Mutating a minibinder against a bacterial HMA domain

The starting design is a 94-residue helical minibinder that meets its target, a bacterial HMA domain-containing protein, with its second and third helices.

Target sequence: MVTRVYTVPDVSCQHCVRAITEELRKIAGVQAVEVDLTSKTVRVVTEDGVPEELVRRGIEAAGYSIAA

Starting binder sequence: PSPRAITQRFARAIREEDDEDEVEGAASRFAMEIEAVFRRAGASARQILQARRAVNRFHARLFELRRQGRGRSERLVEREARRFLREIRRIQNQ

Here is the predicted structure of the unmutated complex.
């Protein structure tokens, strides 16, 4: 299992939690998604071998920008 | 309904609704309804993504106003609504 943490400044409400989770769950091997509205972070747990770029694209497909 | 009508309904909820679960429900309905406007018009995948981005920024600004105790301000909420509607019109015209 690999854990990745992204800063996503525009996460603001429970709608964004659902939207991001729905997009990331489409990716085979995503095991857990946790959105923290206080720290504006998205924490994603995947199986080994899931490309980071695929996870990033899922967050972006939900309409959110990832901070550098 | 029009993007203006959808937006005014959500802005009213931001200003007037005290129950945070109801405000969250209004935010979800708003996002769904704006996206539906674009889908019914045959918008491209790019336009739909741009609309989602605009909705997400608008959500972030309005929920920040509420957290600051400024969610009841008609002036501040309406300013954000006008900014959002200008962005939506720009995306529709692509």
């Amino acid at each position: 299992m690999v854990t990745r943490v992204y800063t996503v400044p525009d996460v603001s409400c429970q709608h964004c939690v659902r939207a991001i989770t729905e997009e990331l769950r489409k990716i085979a091997g995503v095991q857990a998604v946790e959105v923290d509205l206080t720290s504006k972070t998205v924490r994603v747990v995947t199986e080994d071998g899931v490309p980071e770029e695929l996870v990033r694209r899922g967050i972006e497909a939900a309409g959110y920008s990832i901070a550098a | 309904p029009s993007p203006r009508a959808i937006t005014q309904r959500f802005a009213r909820a931001i200003r007037e609704e005290d129950d945070e679960d109801e405000v969250e429900g209004a935010a979800s309905r708003f996002a769904m309804e704006i996206e539906a406007v674009f889908r019914r018009a045959g918008a491209s995948a790019r336009q739909i993504l741009q609309a989602r981005r605009a909705v997400n920024r608008f959500h972030a600004r309005l929920f920040e106003l509420r957290r600051q105790g400024r969610g009841r301000s008609e002036r501040l909420v309406e300013r954000e609504a006008r900014r959002f509607l200008r962005e939506i019109r720009r995306i529709q015209n692509q």

On binder helix 2, Glu24, Ser28 and Ala31 face the target stretch from Cys13 to Arg18, where a loop turns into a helix. Binder helix 3 lays Leu49, Arg52, Arg53 and Asn56 along target residues Ala61 to Tyr64, then brings His59, Ala60 and Phe63 against the target's His15, Asp10 and Cys13, respectively.

All structures and outcomes here are computed predictions, with no experiment behind them. Each mutant is made from, and compared with, the best design so far, called the baseline.

1. H59L replaces a helix 3 histidine that rests against target His15. The mutation is predicted to strengthen binding, and it enters the baseline. Leu59 makes only light contact with the target's Ser12, Cys13 and His15. A nonpolar side chain may sit here more comfortably than a polar ring without a hydrogen-bond partner, though the contacts alone do not explain the gain.

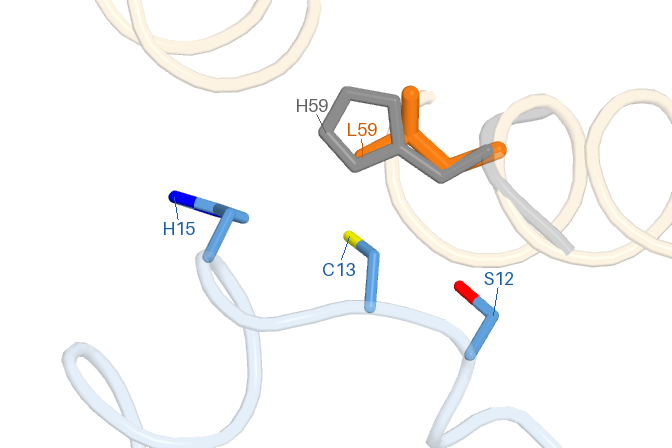
H59L near target Ser12, Cys13 and His15, with the old side chain in gray, the new one in orange and target residues in blue. Dashes in these pictures mark polar contacts in a single prediction; the text goes by what most predictions agree on, which may be fewer bonds.

2. R52Y puts tyrosine in place of the helix 3 arginine that hydrogen-bonds to the backbone of target Ala61. This mutant is expected to be a much weaker binder, so the baseline stands. It cannot be placed reliably on the target, leaving its contacts unknown. A rigid, neutral ring is plausibly a poor substitute for arginine's flexible reach and charged tip.

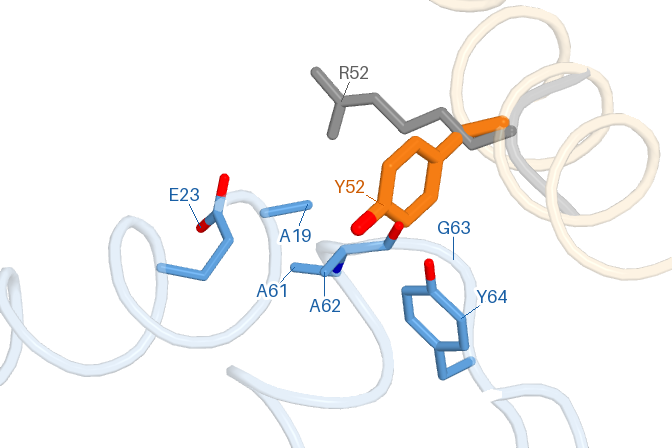
R52Y laid onto the baseline's pose, with target Ala19, Glu23, Ala61, Ala62, Gly63 and Tyr64.

3. E24S, A27T and A60T come together. In the baseline, Glu24 lies against target Cys13 and Gln14 and hydrogen-bonds to the latter's backbone, Ala27 grazes target Cys13, and Ala60 meets target Asp10. The set is predicted to impair binding severely and is dropped. Thr27 contacts target His15, and new hydrogen bonds link Thr60 to target Asp10 and Ser28 to target His15. But Ser24 only skims the target, and binder Asn56 loses its bond to the backbone of target Ala62. The losses may outweigh the new bonds, but no single mutation can be blamed.

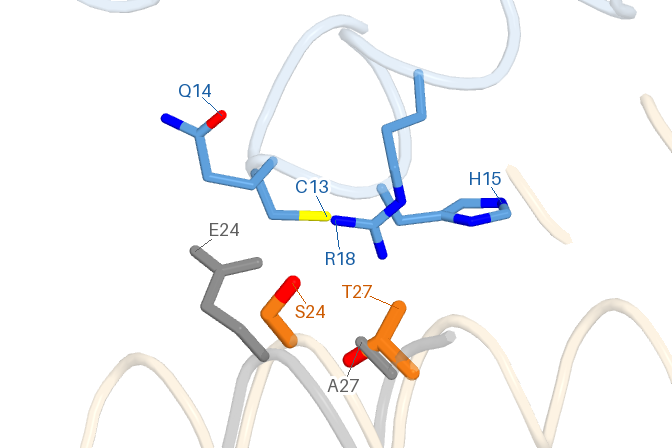
E24S and A27T beside target Cys13, Gln14, His15 and Arg18.

4. E24D, R53K and R57K each preserve a charge. Beforehand, Glu24 contacts target Cys13 and Gln14, Arg53 lies over target Gly63, and Arg57 just reaches target Asp10. Together they are expected to enhance affinity, and all three are carried forward. Asp24 stays against target Gln14 and Lys53 against target Gly63, while Lys57 forms a salt bridge with target Asp10. Binder Ser28 and Phe63 also settle against target His15 and Ser12, respectively. The new charge pair is a plausible contributor, although its effect is not isolated.

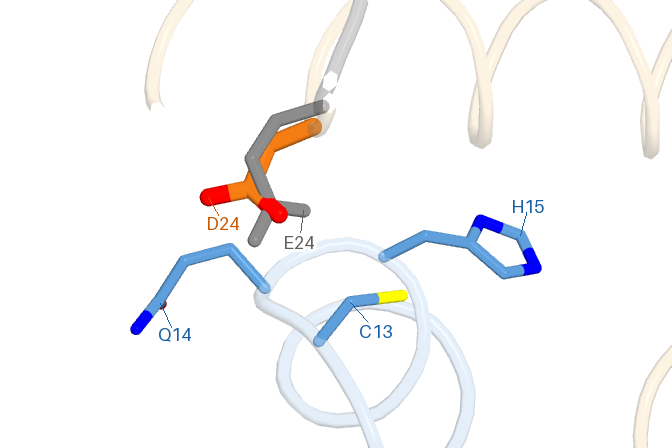
E24D with target Cys13, Gln14 and His15.

5. S28W swaps the small helix 2 serine beside target His15 for tryptophan. The change is predicted to weaken binding greatly and is not kept. Trp28 leans on the target's His15 and Arg18, but binder Phe63 loses its contact with target Ser12. The bulky ring may nudge the binder out of its seat.

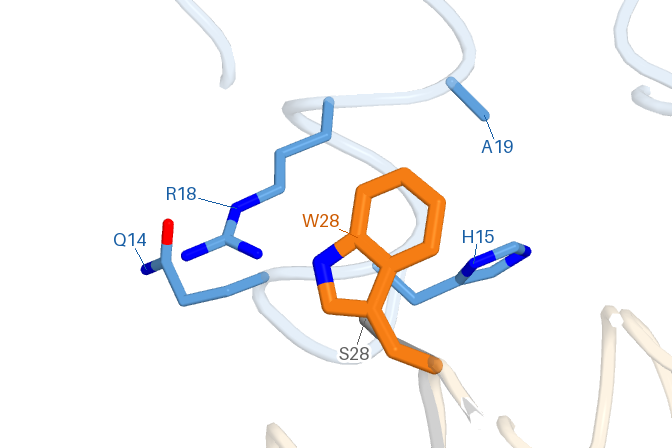
S28W among target Gln14, His15, Arg18 and Ala19.

6. A27T, A31V and L59S alter the binder's surface around target His15. Ala31 sits against that ring, while Ala27 and Leu59 brush both it and target Cys13, with Leu59 also reaching target Ser12. A far weaker binder is expected, and the baseline is unchanged. Thr27 and Val31 both contact target His15, and binder Asp24 gains a bond to its backbone and a salt bridge with target Arg18. However, binder Ser28 loses its contact with the histidine, and Ser59 only grazes target Ser12. Crowding by branched side chains, loss of the leucine, or both could be responsible.

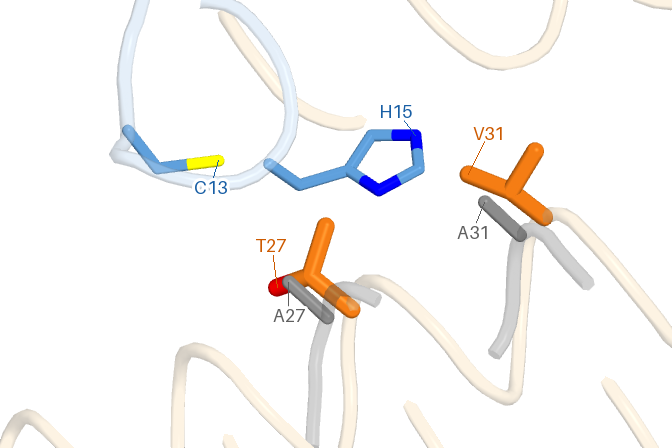
A27T and A31V next to target Cys13 and His15.

7. R52Q changes the arginine that, in the current baseline, both bonds to the backbone of target Ala61 and forms a salt bridge with target Glu23. It is expected to reduce affinity sharply, so arginine stays. Gln52 makes only glancing contact with target Ala61 and Gly63, and binder Asn56 loses its bond to target Ala62. Taken with the tyrosine mutant, this suggests that the site needs a long, positively charged side chain.

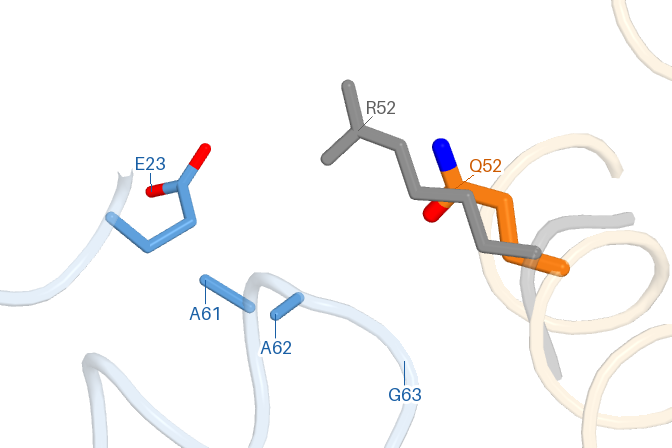
R52Q with target Glu23, Ala61, Ala62 and Gly63.

8. P3V replaces a helix 1 proline that has no lasting contact with the target. Predicted binding is essentially unchanged, and the baseline keeps proline. Val3 also stays out of the interface, which probably explains the result. Binder Phe63 loses its contact with target Ser12 here too, so that loss alone is unlikely to account for the S28W outcome.

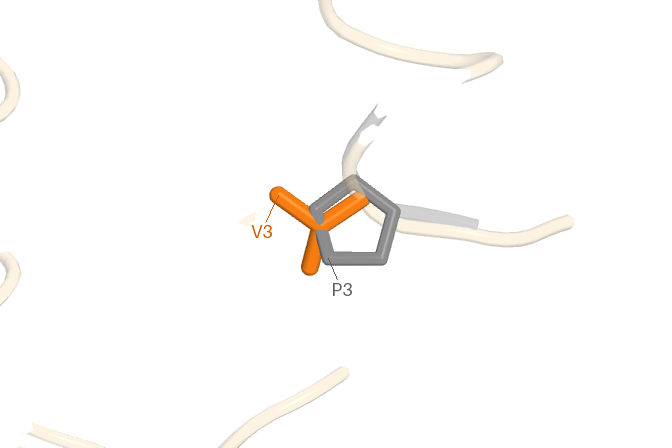
P3V, with no target residue near enough to be drawn.

9. S28H gives the serine beside target His15 an imidazole ring in place of its hydroxyl. This mutation is predicted to improve binding and joins the baseline. His28 rests against the target's His15 and Arg18 and hydrogen-bonds to both. Tryptophan reaches the same pair without those bonds, so the advantage probably lies in a compact ring whose nitrogens can donate and accept hydrogen bonds.

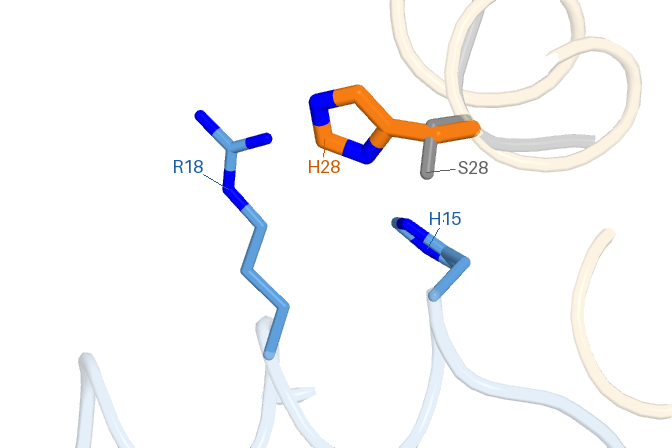
S28H alongside target His15 and Arg18.

10. D24N, K57I and A60H span both interface helices. Asp24 bonds to the backbone of target Gln14, Lys57 pairs with target Asp10, and Ala60 sits against that same aspartate. The combination is predicted to weaken binding substantially and is discarded. Asn24 preserves the contacts with target Gln14, but Ile57 cannot form a salt bridge, His60 only skims target Pro9, Asp10 and Ser12, and binder Phe63 slips away from that serine. A looser hold on this target loop is the likeliest cause, though each mutation's share is uncertain.

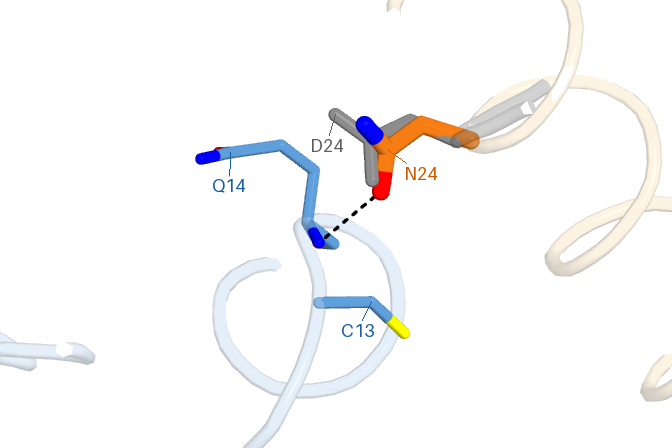
D24N near target Cys13 and Gln14.

11. H28R exchanges the histidine bonded to target His15 and Arg18 for arginine. The mutant is expected to be a weaker binder, and histidine remains. Arg28 still contacts target Arg18, but both hydrogen bonds are gone, as is the one from binder Asp24 to target Gln14. Repulsion between the two neighboring arginines probably adds to the cost.

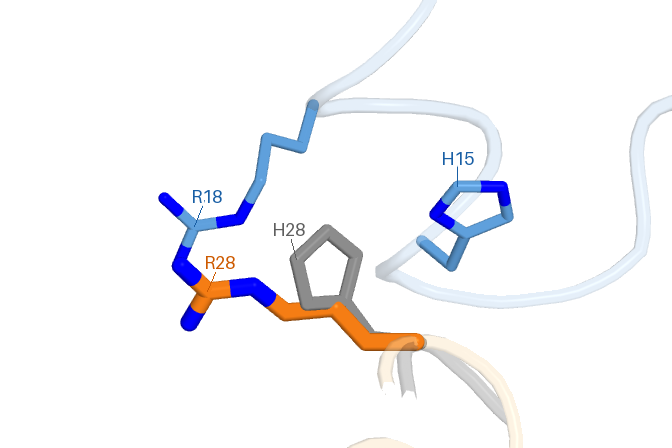
H28R with target His15 and Arg18.

12. D24P introduces proline into helix 2, where aspartate lies against target Gln14 and bonds to its backbone. This is expected to reduce affinity drastically, and the baseline holds. No dependable arrangement of the complex emerges. Proline has no polar side chain to make that bond, and its constrained backbone may also distort the helix.

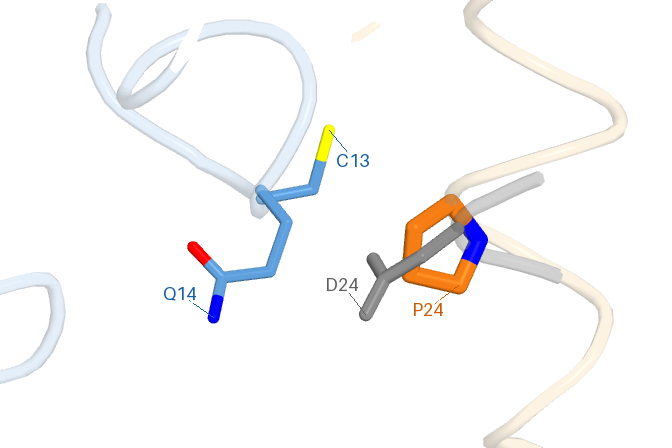
D24P shown with target Cys13 and Gln14.

13. N56I removes a helix 3 asparagine that hydrogen-bonds to target Tyr64 and to the backbone of target Ala62 and Gly63. Affinity is expected to stay about level, and the mutation is not adopted. Ile56 fits against the target's Asp10, Gly63 and Tyr64, and binder Lys57 adds close contact with target Asp10, while binder Arg52 loses its salt bridge to target Glu23. The added packing seems to offset the lost polar interactions.

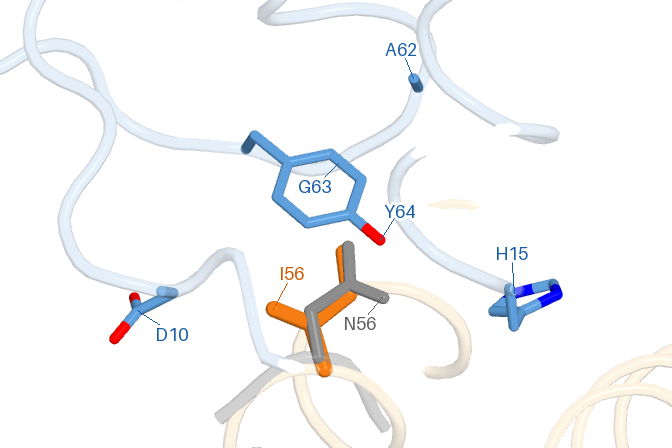
N56I amid target Asp10, His15, Ala62, Gly63 and Tyr64.

14. K53N shortens and neutralizes the helix 3 lysine lying over target Gly63. Little change in binding is predicted, so lysine is retained. Asn53 hydrogen-bonds to that glycine's backbone, apparently an even trade for the earlier packing. A positive charge does not seem necessary here.

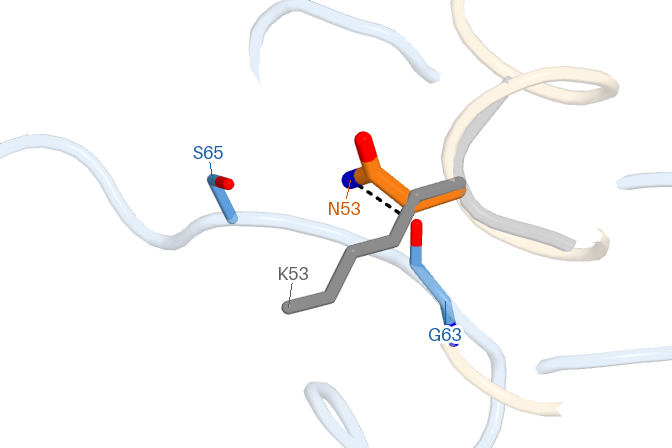
K53N beside target Gly63 and Ser65.

15. A31D, L49R and K57N each alter a charge. Ala31 contacts target His15, Leu49 covers target Ala61, and Lys57 pairs with target Asp10. The trio is predicted to impair binding heavily and is set aside. The mutant has no trustworthy position on the target, so contacts cannot settle the cause. Putting charges at two nonpolar contact points and removing a salt bridge could each contribute.

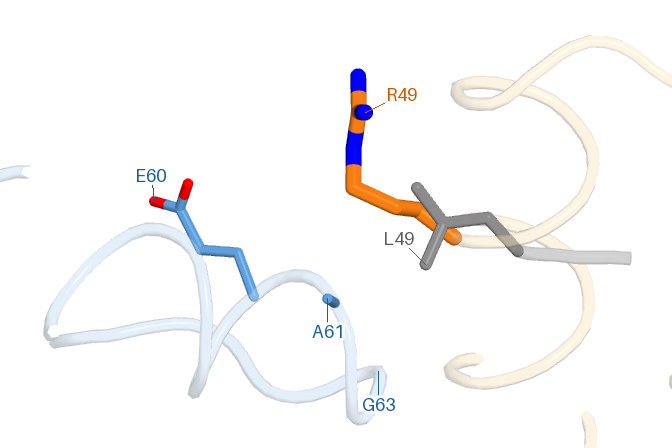
L49R with target Glu60, Ala61 and Gly63.

16. A60H, now on its own, enlarges the helix 3 alanine that sits against target Asp10. It is predicted to weaken binding, and alanine stays. His60 still contacts that aspartate, but on helix 2, binder Asp24 loses its bond to the backbone of target Gln14. Making room for the ring may shift the whole binder.

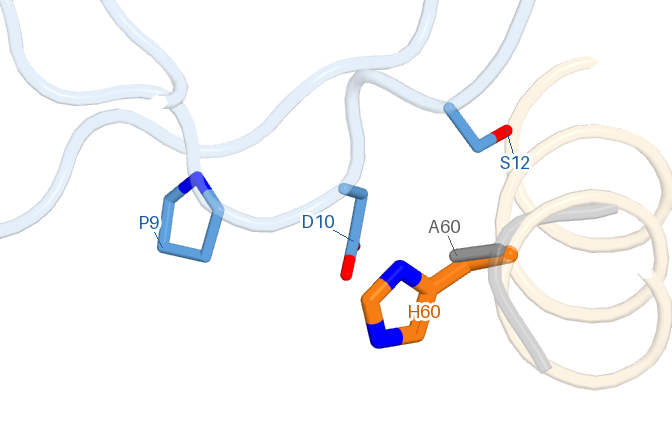
A60H next to target Pro9, Asp10 and Ser12.

The best design overall is mutant 9, which carries E24D, S28H, R53K, R57K and H59L. It is expected to be a much stronger binder than the starting design, and its interface is modelled with confidence.

Final binder sequence: PSPRAITQRFARAIREEDDEDEVDGAAHRFAMEIEAVFRRAGASARQILQARKAVNKFLARLFELRRQGRGRSERLVEREARRFLREIRRIQNQ

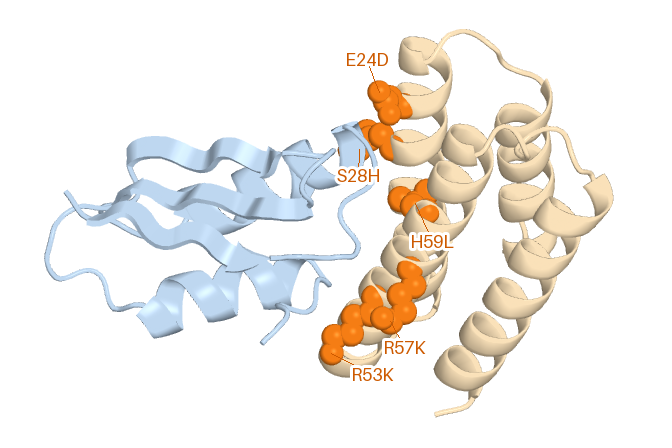
The final complex, with the target in pale blue, the binder in pale orange and side chains that differ from the start as orange spheres.

On binder helix 2, the predictions favor histidine at position 28, hydrogen-bonding to target His15 and Arg18, and a polar residue such as aspartate at 24 that can reach the backbone of target Gln14. On helix 3, they favor arginine at 52 for target Glu23 and the Ala61 backbone, leucine at 59 near target His15, and a small alanine at 60. Lysine at 57, paired with target Asp10, also looks useful, as do alanines at 27 and 31 and leucine at 49, although these positions only change in combinations. Binder Phe63 covers target Ser12 and Cys13 but is never varied.

There is more freedom opposite target Gly63, where binder position 53 accepts lysine or asparagine and 56 accepts asparagine or isoleucine. The predictions argue against a very bulky or positively charged residue at binder position 28, proline at 24, neutral replacements at 52 and histidine at 60.